Engineer: A phenylalanine sits among the hydrophobic strand residues of our site on diguanylate cyclase from a Neorhizobium species, and a 66-residue minibinder is meant to cover it.

The target is: MSGYPFMSATGQGDLTVLAVPGSTYILSMANIWDPLMGTEVDEPGIWIWSIDEDLVYGDTTLARLFGLDPTEAIIGLPSADYLIRIHADDRERVAREVTDAVVTGSSYFAAYRVRDYLGMTRRVIALGRCFRNRAGHPVQCAGITYPVDLMI

The starting binder is: MRRRRRRRIGVINRRGDGGEEEVLWAYEFYFKGEWIYIVLVKKGNNLFFFTSDDEEEAEEFLEQFE

The predicted pose of the binder on its target:
Amino acid sequence: MSGYPFMSATGQGDLTVLAVPGSTYILSMANIWDPLMGTEVDEPGIWIWSIDEDLVYGDTTLARLFGLDPTEAIIGLPSADYLIRIHADDRERVAREVTDAVVTGSSYFAAYRVRDYLGMTRRVIALGRCFRNRAGHPVQCAGITYPVDLMI
Amino acid sequence: MRRRRRRRIGVINRRGDGGEEEVLWAYEFYFKGEWIYIVLVKKGNNLFFFTSDDEEEAEEFLEQFE
């Protein structure tokens, strides 16, 4: 881990989380394989936030975690549509955490409650990184949201 | 990625090293003219997250879980 910033996880059920944005990996597939096979573990929701458009592009898993329409999420929804799905007591803090990550260019880490597509309150961790253009301005953030608590 | 998203579901790999399960997700997306790579590894109760636009850095990260 030489030179990369890391964030230690909170103690949510002994979960340890590391966040290291700033590196890449290529996995190319001729076909997208949908793992409709057994779901022994929860899957992460994947998102990319275009800051200048204020559109969050999310996959089906992300949309379901936030109780949003997957067909709309994949083509982009305003960030406010996600924020309103966050538990009211967590919203102001999460909004500040996102703003801080964008302004400072640091890794994004947030833990909060959301209302999912079944009406259940889920505890999730969001991990991401904001990418900047050559002028140093943030242009987009990418990351994941992962459920970390099966009981709320 | 606005109108096109590439996604790869990595091989789910269970290992009994010390009794921990390991699941890996790795994705690449083409978004606004750039490739973005996202990796998440769950090993026991630990999550390891990585994202970048540099293929070699992502490969180095994944080697930690081979």
């Amino acid at each position: 881990m030489s030179g990369y910033p890391f964030m230690s996880a909170t103690g949510q059920g002994d979960l340890t989380v590391l966040a290291v944005p700033g590196s890449t990996y290529i996995l190319s597939m001729a076909n997208i394989w949908d793992p409709l096979m057994g779901t022994e573990v929860d899957e992460p929701g994947i998102w990319i936030w275009s800051i200048d458009e204020d559109l969050v592009y999310g996959d089906t898993t992300l949309a379901r975690l936030f109780g949003l329409d997957p067909t709309e999420a994949i083509i982009g929804l305003p960030s406010a549509d996600y924020l309103i799905r966050i538990h009211a007591d967590d919203r102001e803090r999460v909004a500040r955490e996102v703003t801080d990550a964008v302004v400072t260019g640091s890794s994004y880490f947030a833990a909060y409650r959301v209302r999912d597509y079944l009406g259940m309150t889920r505890r999730v961790i969001a991990l991401g990184r904001c990418f900047r253009n050559r002028a140093g301005h943030p242009v987009q953030c990418a990351g994941i949201t992962y459920p970390v608590d099966l009981m709320i | 990625m606005r109108r096109r998203r590439r996604r790869r579901i990595g091989v789910i790999n269970r290992r009994g090293d010390g009794g921990e399960e390991e699941v890996l997700w790795a994705y690449e997306f083409y978004f606004k003219g750039e490739w973005i790579y996202i990796v998440l590894v769950k090993k026991g109760n630990n999550l390891f997250f990585f994202t970048s636009d540099d293929e070699e850095e992502a490969e180095e990260f994944l080697e930690q879980f081979e």

How do they meet?

Analyst: The binder's strands lie across target residues including Ile46, Ile48, Tyr146 and that phenylalanine, Phe131. All structures here are predicted, and effects on binding are computed from them, not measured. Each mutant is compared with the baseline, the best design so far.

Engineer: What do the swaps R2Y, F49L and E57D do? Binder Phe49, on strand 4, rests on target Leu127, Gly128, Gly143 and Ile144; the other two have no lasting contact.

Analyst: Predicted binding is far weaker, and no reliable complex emerges. Glycines leave room on a sheet that a ring can cover, so leucine may be too small, though the swaps aren't separated.

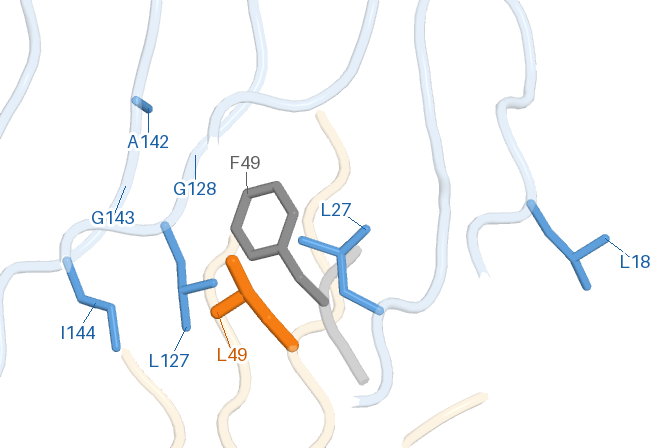
F49L near target Leu127, Gly128 and Gly143, with the old side chain gray, the new orange and target residues blue. Only one of the repeated predictions is pictured each time, with dashes for its possible hydrogen bonds; the text counts only contacts that most of the models share.

Engineer: And T51V? Binder Thr51, on the same strand, touches target Arg129 and Phe131.

Analyst: It is predicted to be harmless, but no gain. Valine, similar in size, keeps both contacts, and its backbone hydrogen-bonds to Arg129. The hydroxyl seems dispensable.

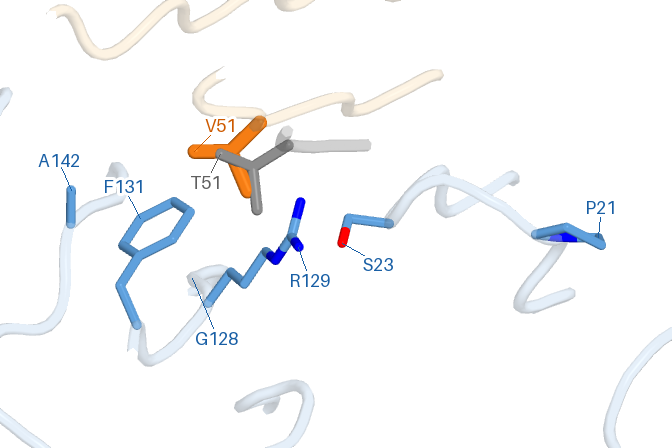
T51V beside target Arg129 and Phe131.

Engineer: What about R8Y, E34S and F49W? In the binder, Arg8 is free of the target, Glu34 grazes target Gln140, and Phe49 covers the glycine patch.

Analyst: Computed binding is about level. Tryptophan keeps target Leu127 and Gly128, trading Gly143 and Ile144 for Ser107 as the binder shifts. A larger ring apparently can be accommodated.

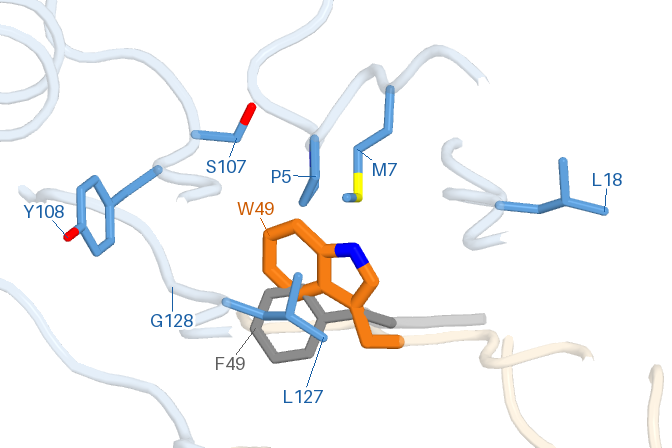
F49W with target Ser107, Leu127 and Gly128.

Engineer: Suppose binder Thr51, against target Arg129 and Phe131, takes the swap T51A.

Analyst: That is expected to help, and becomes the baseline. Alanine gives up Phe131, but its backbone hydrogen-bonds to target Thr24 and Arg129. Since valine brings no gain, a smaller side chain probably lets the strand settle better.

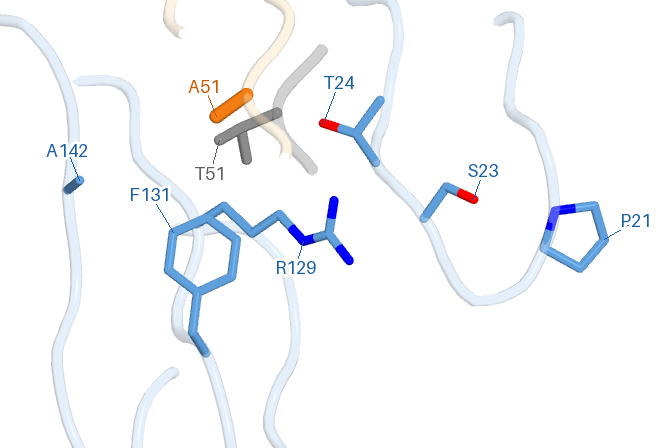
T51A among target Thr24, Arg129 and Phe131.

Engineer: How do R3Y, I9K and L40F fare? Binder Arg3 and Ile9 hold no contact; Leu40, on strand 3, meets target Pro44, Ile144 and Tyr146.

Analyst: Computed binding goes up, and all three carry forward. Phe40 additionally reaches target Leu127, Tyr3 lies on target Ile46, and Lys9 finds no partner. Either ring could help by covering more hydrophobic surface.

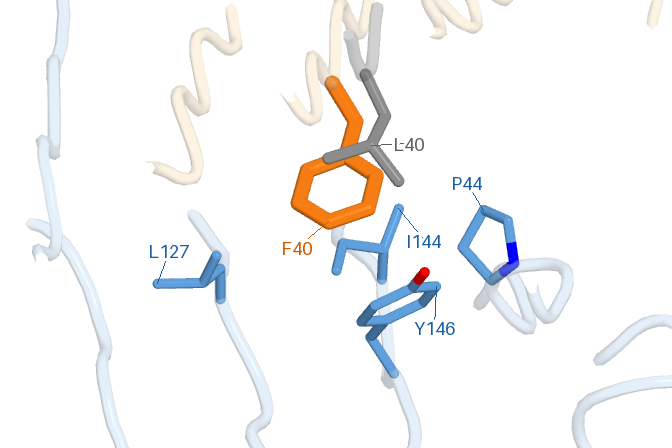
L40F amid target Pro44, Leu127, Ile144 and Tyr146.

Engineer: Take R5L, I38L and F50L. Binder Arg5 forms a salt bridge with target Glu43, Ile38 contacts target Ala142 and Gly143, and Phe50 touches target Ser23.

Analyst: The mutant ties by the score. Leu38 keeps its neighbours, Leu50 only brushes the target, and Leu5 has no partner. The lost salt bridge seems to matter little.

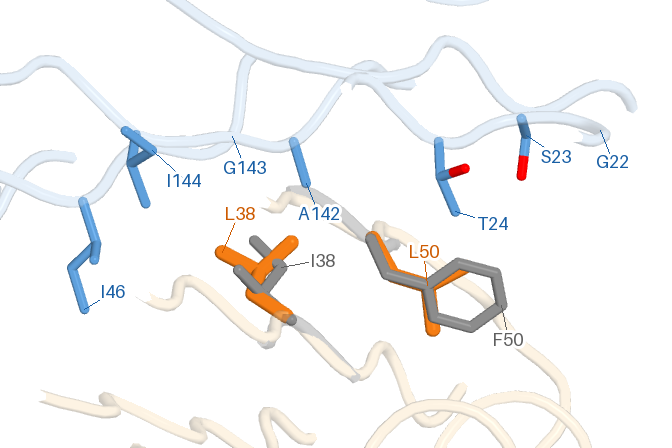
I38L and F50L with target Ser23, Ala142 and Gly143.

Engineer: What of Y3H, W25Q and F49K? Binder Tyr3 touches target Ile46, and Trp25 lies along target Val41, Glu43 and Pro44. Phe49 covers the glycines and pairs backbones with target Tyr25.

Analyst: This is predicted to be very harmful, leaving no trustworthy pose. Three aromatic contacts become more polar at once. Burying lysine's charge would plausibly be costly, but blame can't be assigned.

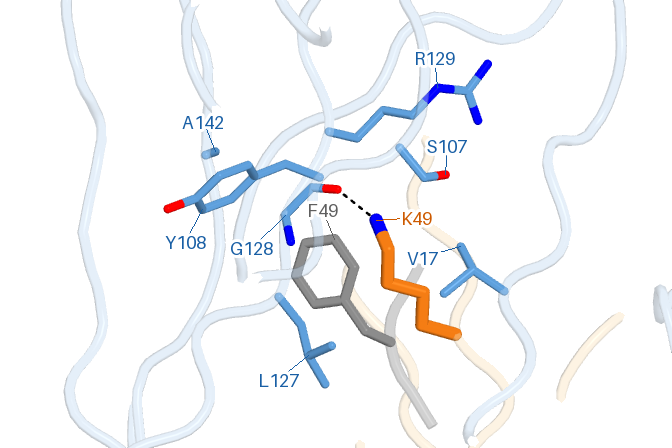
F49K near target Leu127, Gly128 and Ala142.

Engineer: And K32R, I38P and K42G? Binder Lys32 pairs with target Glu53, Ile38 sits over target Ala142 and Gly143, and Lys42 leans on target Tyr146.

Analyst: Computed binding goes down sharply, with no dependable complex. Arginine preserves the charge, so I suspect strand 3: proline removes a backbone hydrogen-bond donor, and glycine adds flexibility.

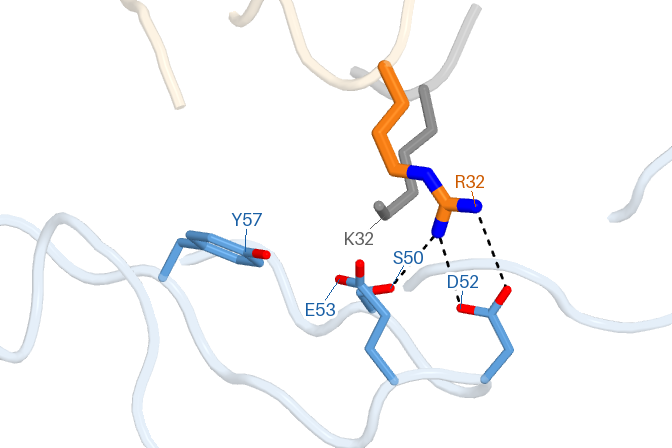
K32R near target Ser50, Glu53 and Tyr57.

Engineer: What does N45P do? Binder Asn45, in a loop, has a backbone hydrogen bond with target Met29.

Analyst: Predicted binding hardly moves. The bond survives and proline touches Met29, while binder Phe40 loses target Leu127. A loop presumably accepts proline more easily than a strand.

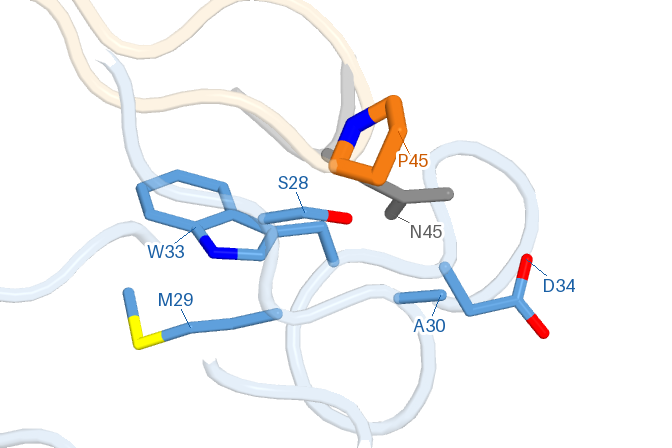
N45P beside target Met29 and Trp33.

Engineer: And K42R alone, where binder Lys42 leans on target Tyr146?

Analyst: It is neutral by the score. Arginine hydrogen-bonds to Tyr146 instead, apparently an even exchange.

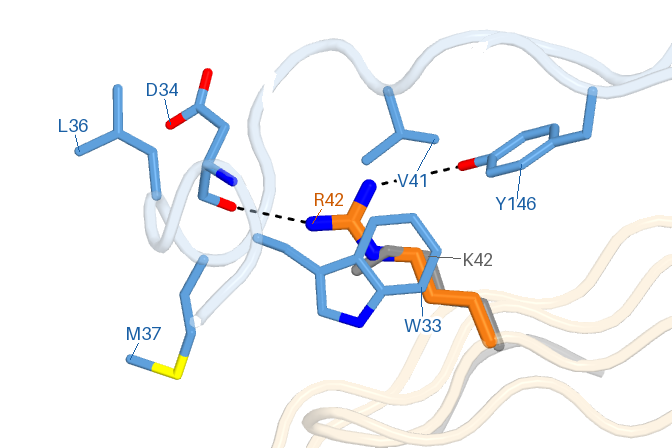
K42R next to target Tyr146.

Engineer: Consider I36L, F49Y and E60Y. Binder Ile36 touches target Phe131, Gln140 and Ala142, Phe49 occupies the glycine patch, and helical Glu60 makes no contact.

Analyst: Predicted binding is weaker. Tyr49 keeps its contacts and adds hydrogen bonds to the backbone of target Arg129 and Ala142, while Leu36 retains only Phe131. Poorer packing at 36, or the cost of stripping water from the hydroxyl, may outweigh those bonds.

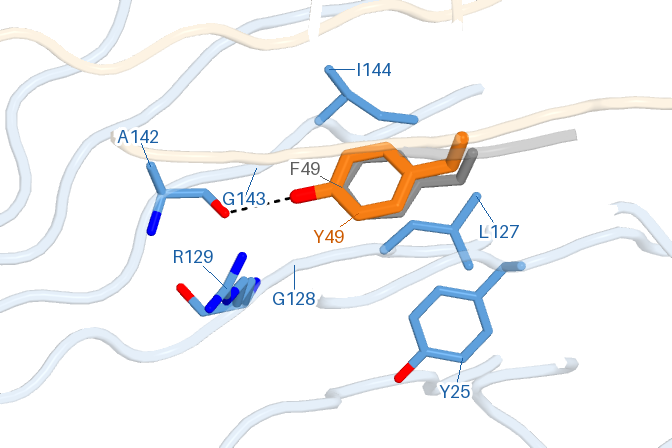
F49Y with target Gly128, Arg129, Ala142 and Gly143.

Engineer: What if N45Q replaces binder Asn45, backbone-bonded to target Met29?

Analyst: No real change is predicted. Glutamine holds no contact, which suggests that bond contributes little.

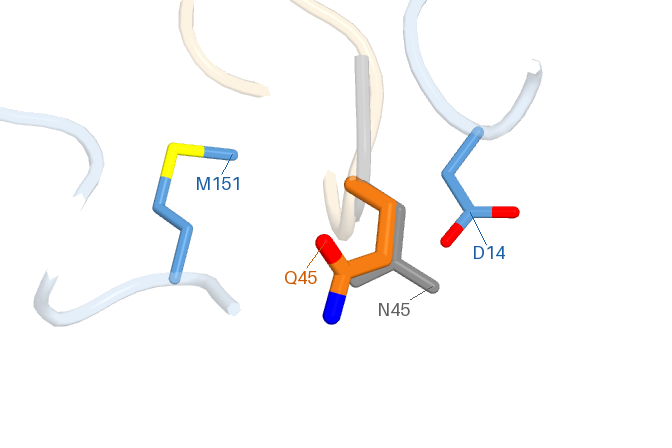
N45Q near target Asp14 and Met151, with the old binder overlaid on the new pose.

Engineer: How about R5L, R7Y and E34M? Binder Arg5 and Arg7 both form salt bridges with target Glu43, and Glu34 skims target Gln140.

Analyst: Predicted binding is stronger, making this the baseline. The pose shifts, and Leu5 nestles against target Ile48, Tyr57, Gly58, Asp59 and Ile74, pairing backbones with Ile74. Tyr7 touches target Ile46 and hydrogen-bonds to target Asp59, while Met34 reaches target Phe131. Leu5 finds no partner in the earlier mutant, so its fit probably depends on the accompanying swaps.

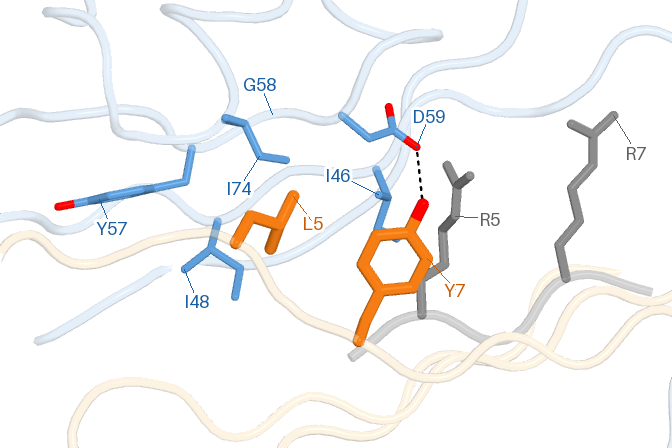
R5L and R7Y with target Ile46, Ile48, Tyr57, Asp59 and Ile74, with the old binder overlaid on the new pose.

Engineer: What comes of E21K, K42R and N46F? Binder Glu21 grazes target Val41, Lys42 now touches target Met151, and Asn46 has no partner.

Analyst: Together they are expected to hurt. Lys21 gains a salt bridge with target Asp34, Arg42 hydrogen-bonds to target Tyr146, and Phe46 meets target Ser28. Binder Leu5 trades target Asp59 for Ile46, but the contacts don't clearly explain the decline.

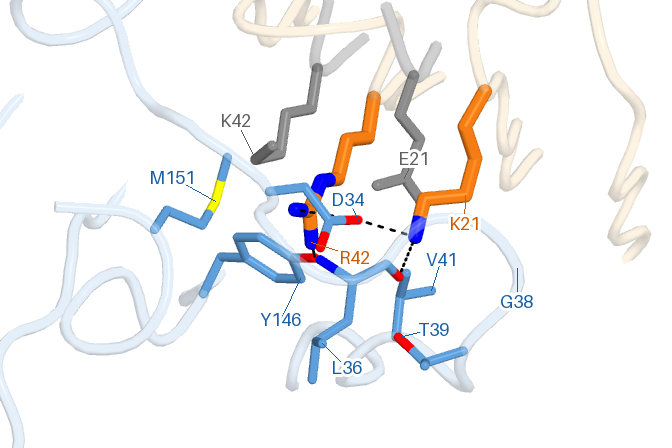
K42R and E21K with target Asp34, Val41, Tyr146 and Met151.

Engineer: And G10R, I38L and F50L? Binder Gly10 makes no contact, Ile38 lies on target Ala142 and Gly143, and Phe50 touches target Thr24.

Analyst: Computed binding stays much the same. Leu38 adds target Ile46, while Arg10 and Leu50 hold no contact. Again, 38 seems to accept leucine, and the ring at 50 looks optional.

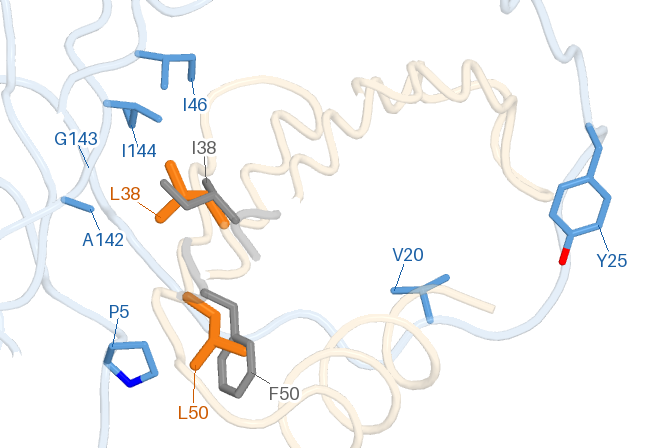
I38L and F50L with target Tyr25, Ile46, Ala142 and Gly143.

Engineer: What about E21K, N46F and F48H? Binder Glu21 brushes target Val41, Asn46 is unengaged, and Phe48 skims target Tyr4 and Leu18.

Analyst: The mutant is neither superior nor inferior by the score. Lys21 rests on Val41, while Phe46 and His48 only graze the target, probably too lightly to matter much.

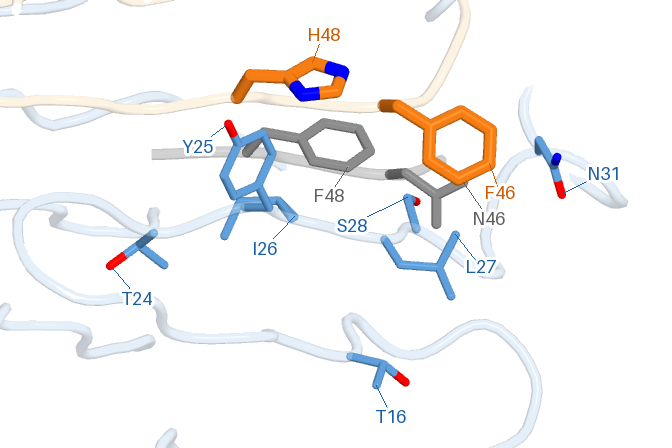
N46F and F48H near target Thr24, Tyr25, Ile26 and Ser28.

Engineer: And E21K by itself, with binder Glu21 just brushing target Val41?

Analyst: It is inferior by the score. Lysine holds no contact, and binder Leu5 loses target Asp59, as in the other lower-ranked mutant with this swap. The link is unclear, and the preceding tie suggests other swaps can offset the cost.

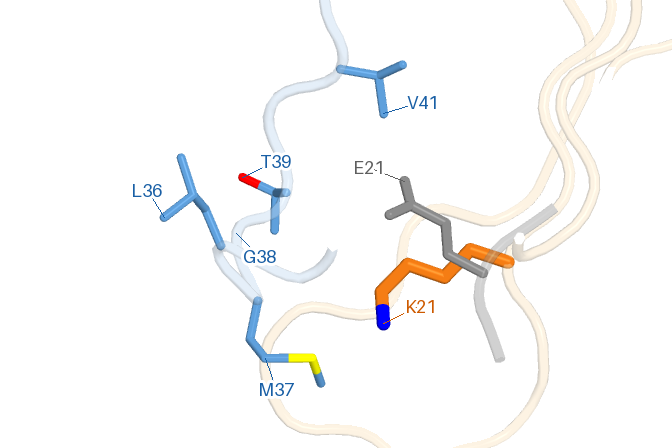
E21K near target Leu36, Thr39 and Val41.

Engineer: Which design comes out best?

Analyst: The one carrying R3Y, R5L, R7Y, I9K, E34M, L40F and T51A. Its predicted binding is far stronger than the start's, with a confidently modelled interface.

Its sequence is: MRYRLRYRKGVINRRGDGGEEEVLWAYEFYFKGMWIYIVFVKKGNNLFFFASDDEEEAEEFLEQFE

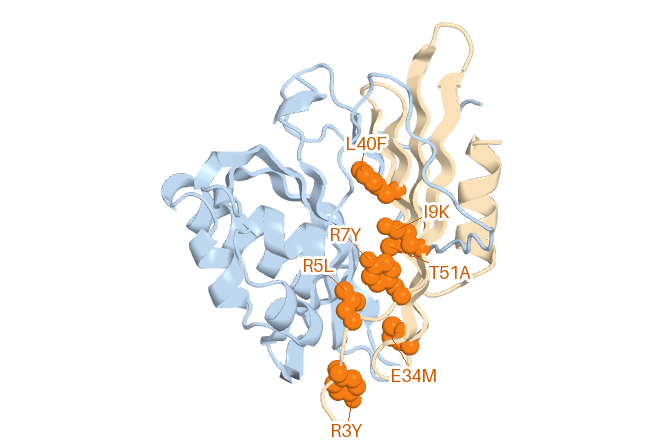
The final complex, with the target pale blue, the binder pale orange and side chains changed from the start as orange spheres.

Engineer: So what does this target want?

Analyst: The predictions favor broad hydrophobic coverage. That means phenylalanine at binder position 49 over target Gly128 and Gly143, with tryptophan tolerated, and phenylalanine at 40 between target Pro44 and Tyr146. Aliphatic residues at 36 and 38 cover target Ala142, Met34 meets target Phe131, and small Ala51 suits the backbone bond to target Arg129.

Binder Trp25, Tyr27, Phe29 and Phe31 line the stretch from target Val41 to Tyr57, and Lys32 pairs with target Glu53, though none is tested alone. Near the binder's N-terminus, Tyr3, Leu5 and Tyr7 are favored in combination with other swaps, covering target Ile46, Ile48, Tyr57 and Ile74.

The predictions argue against lysine at 21 and, less surely because those swaps come in groups, against leucine, lysine or tyrosine at 49, polar replacements for the aromatic contacts, and proline or glycine in strand 3. An added hydrogen bond or salt bridge doesn't by itself mean stronger predicted binding.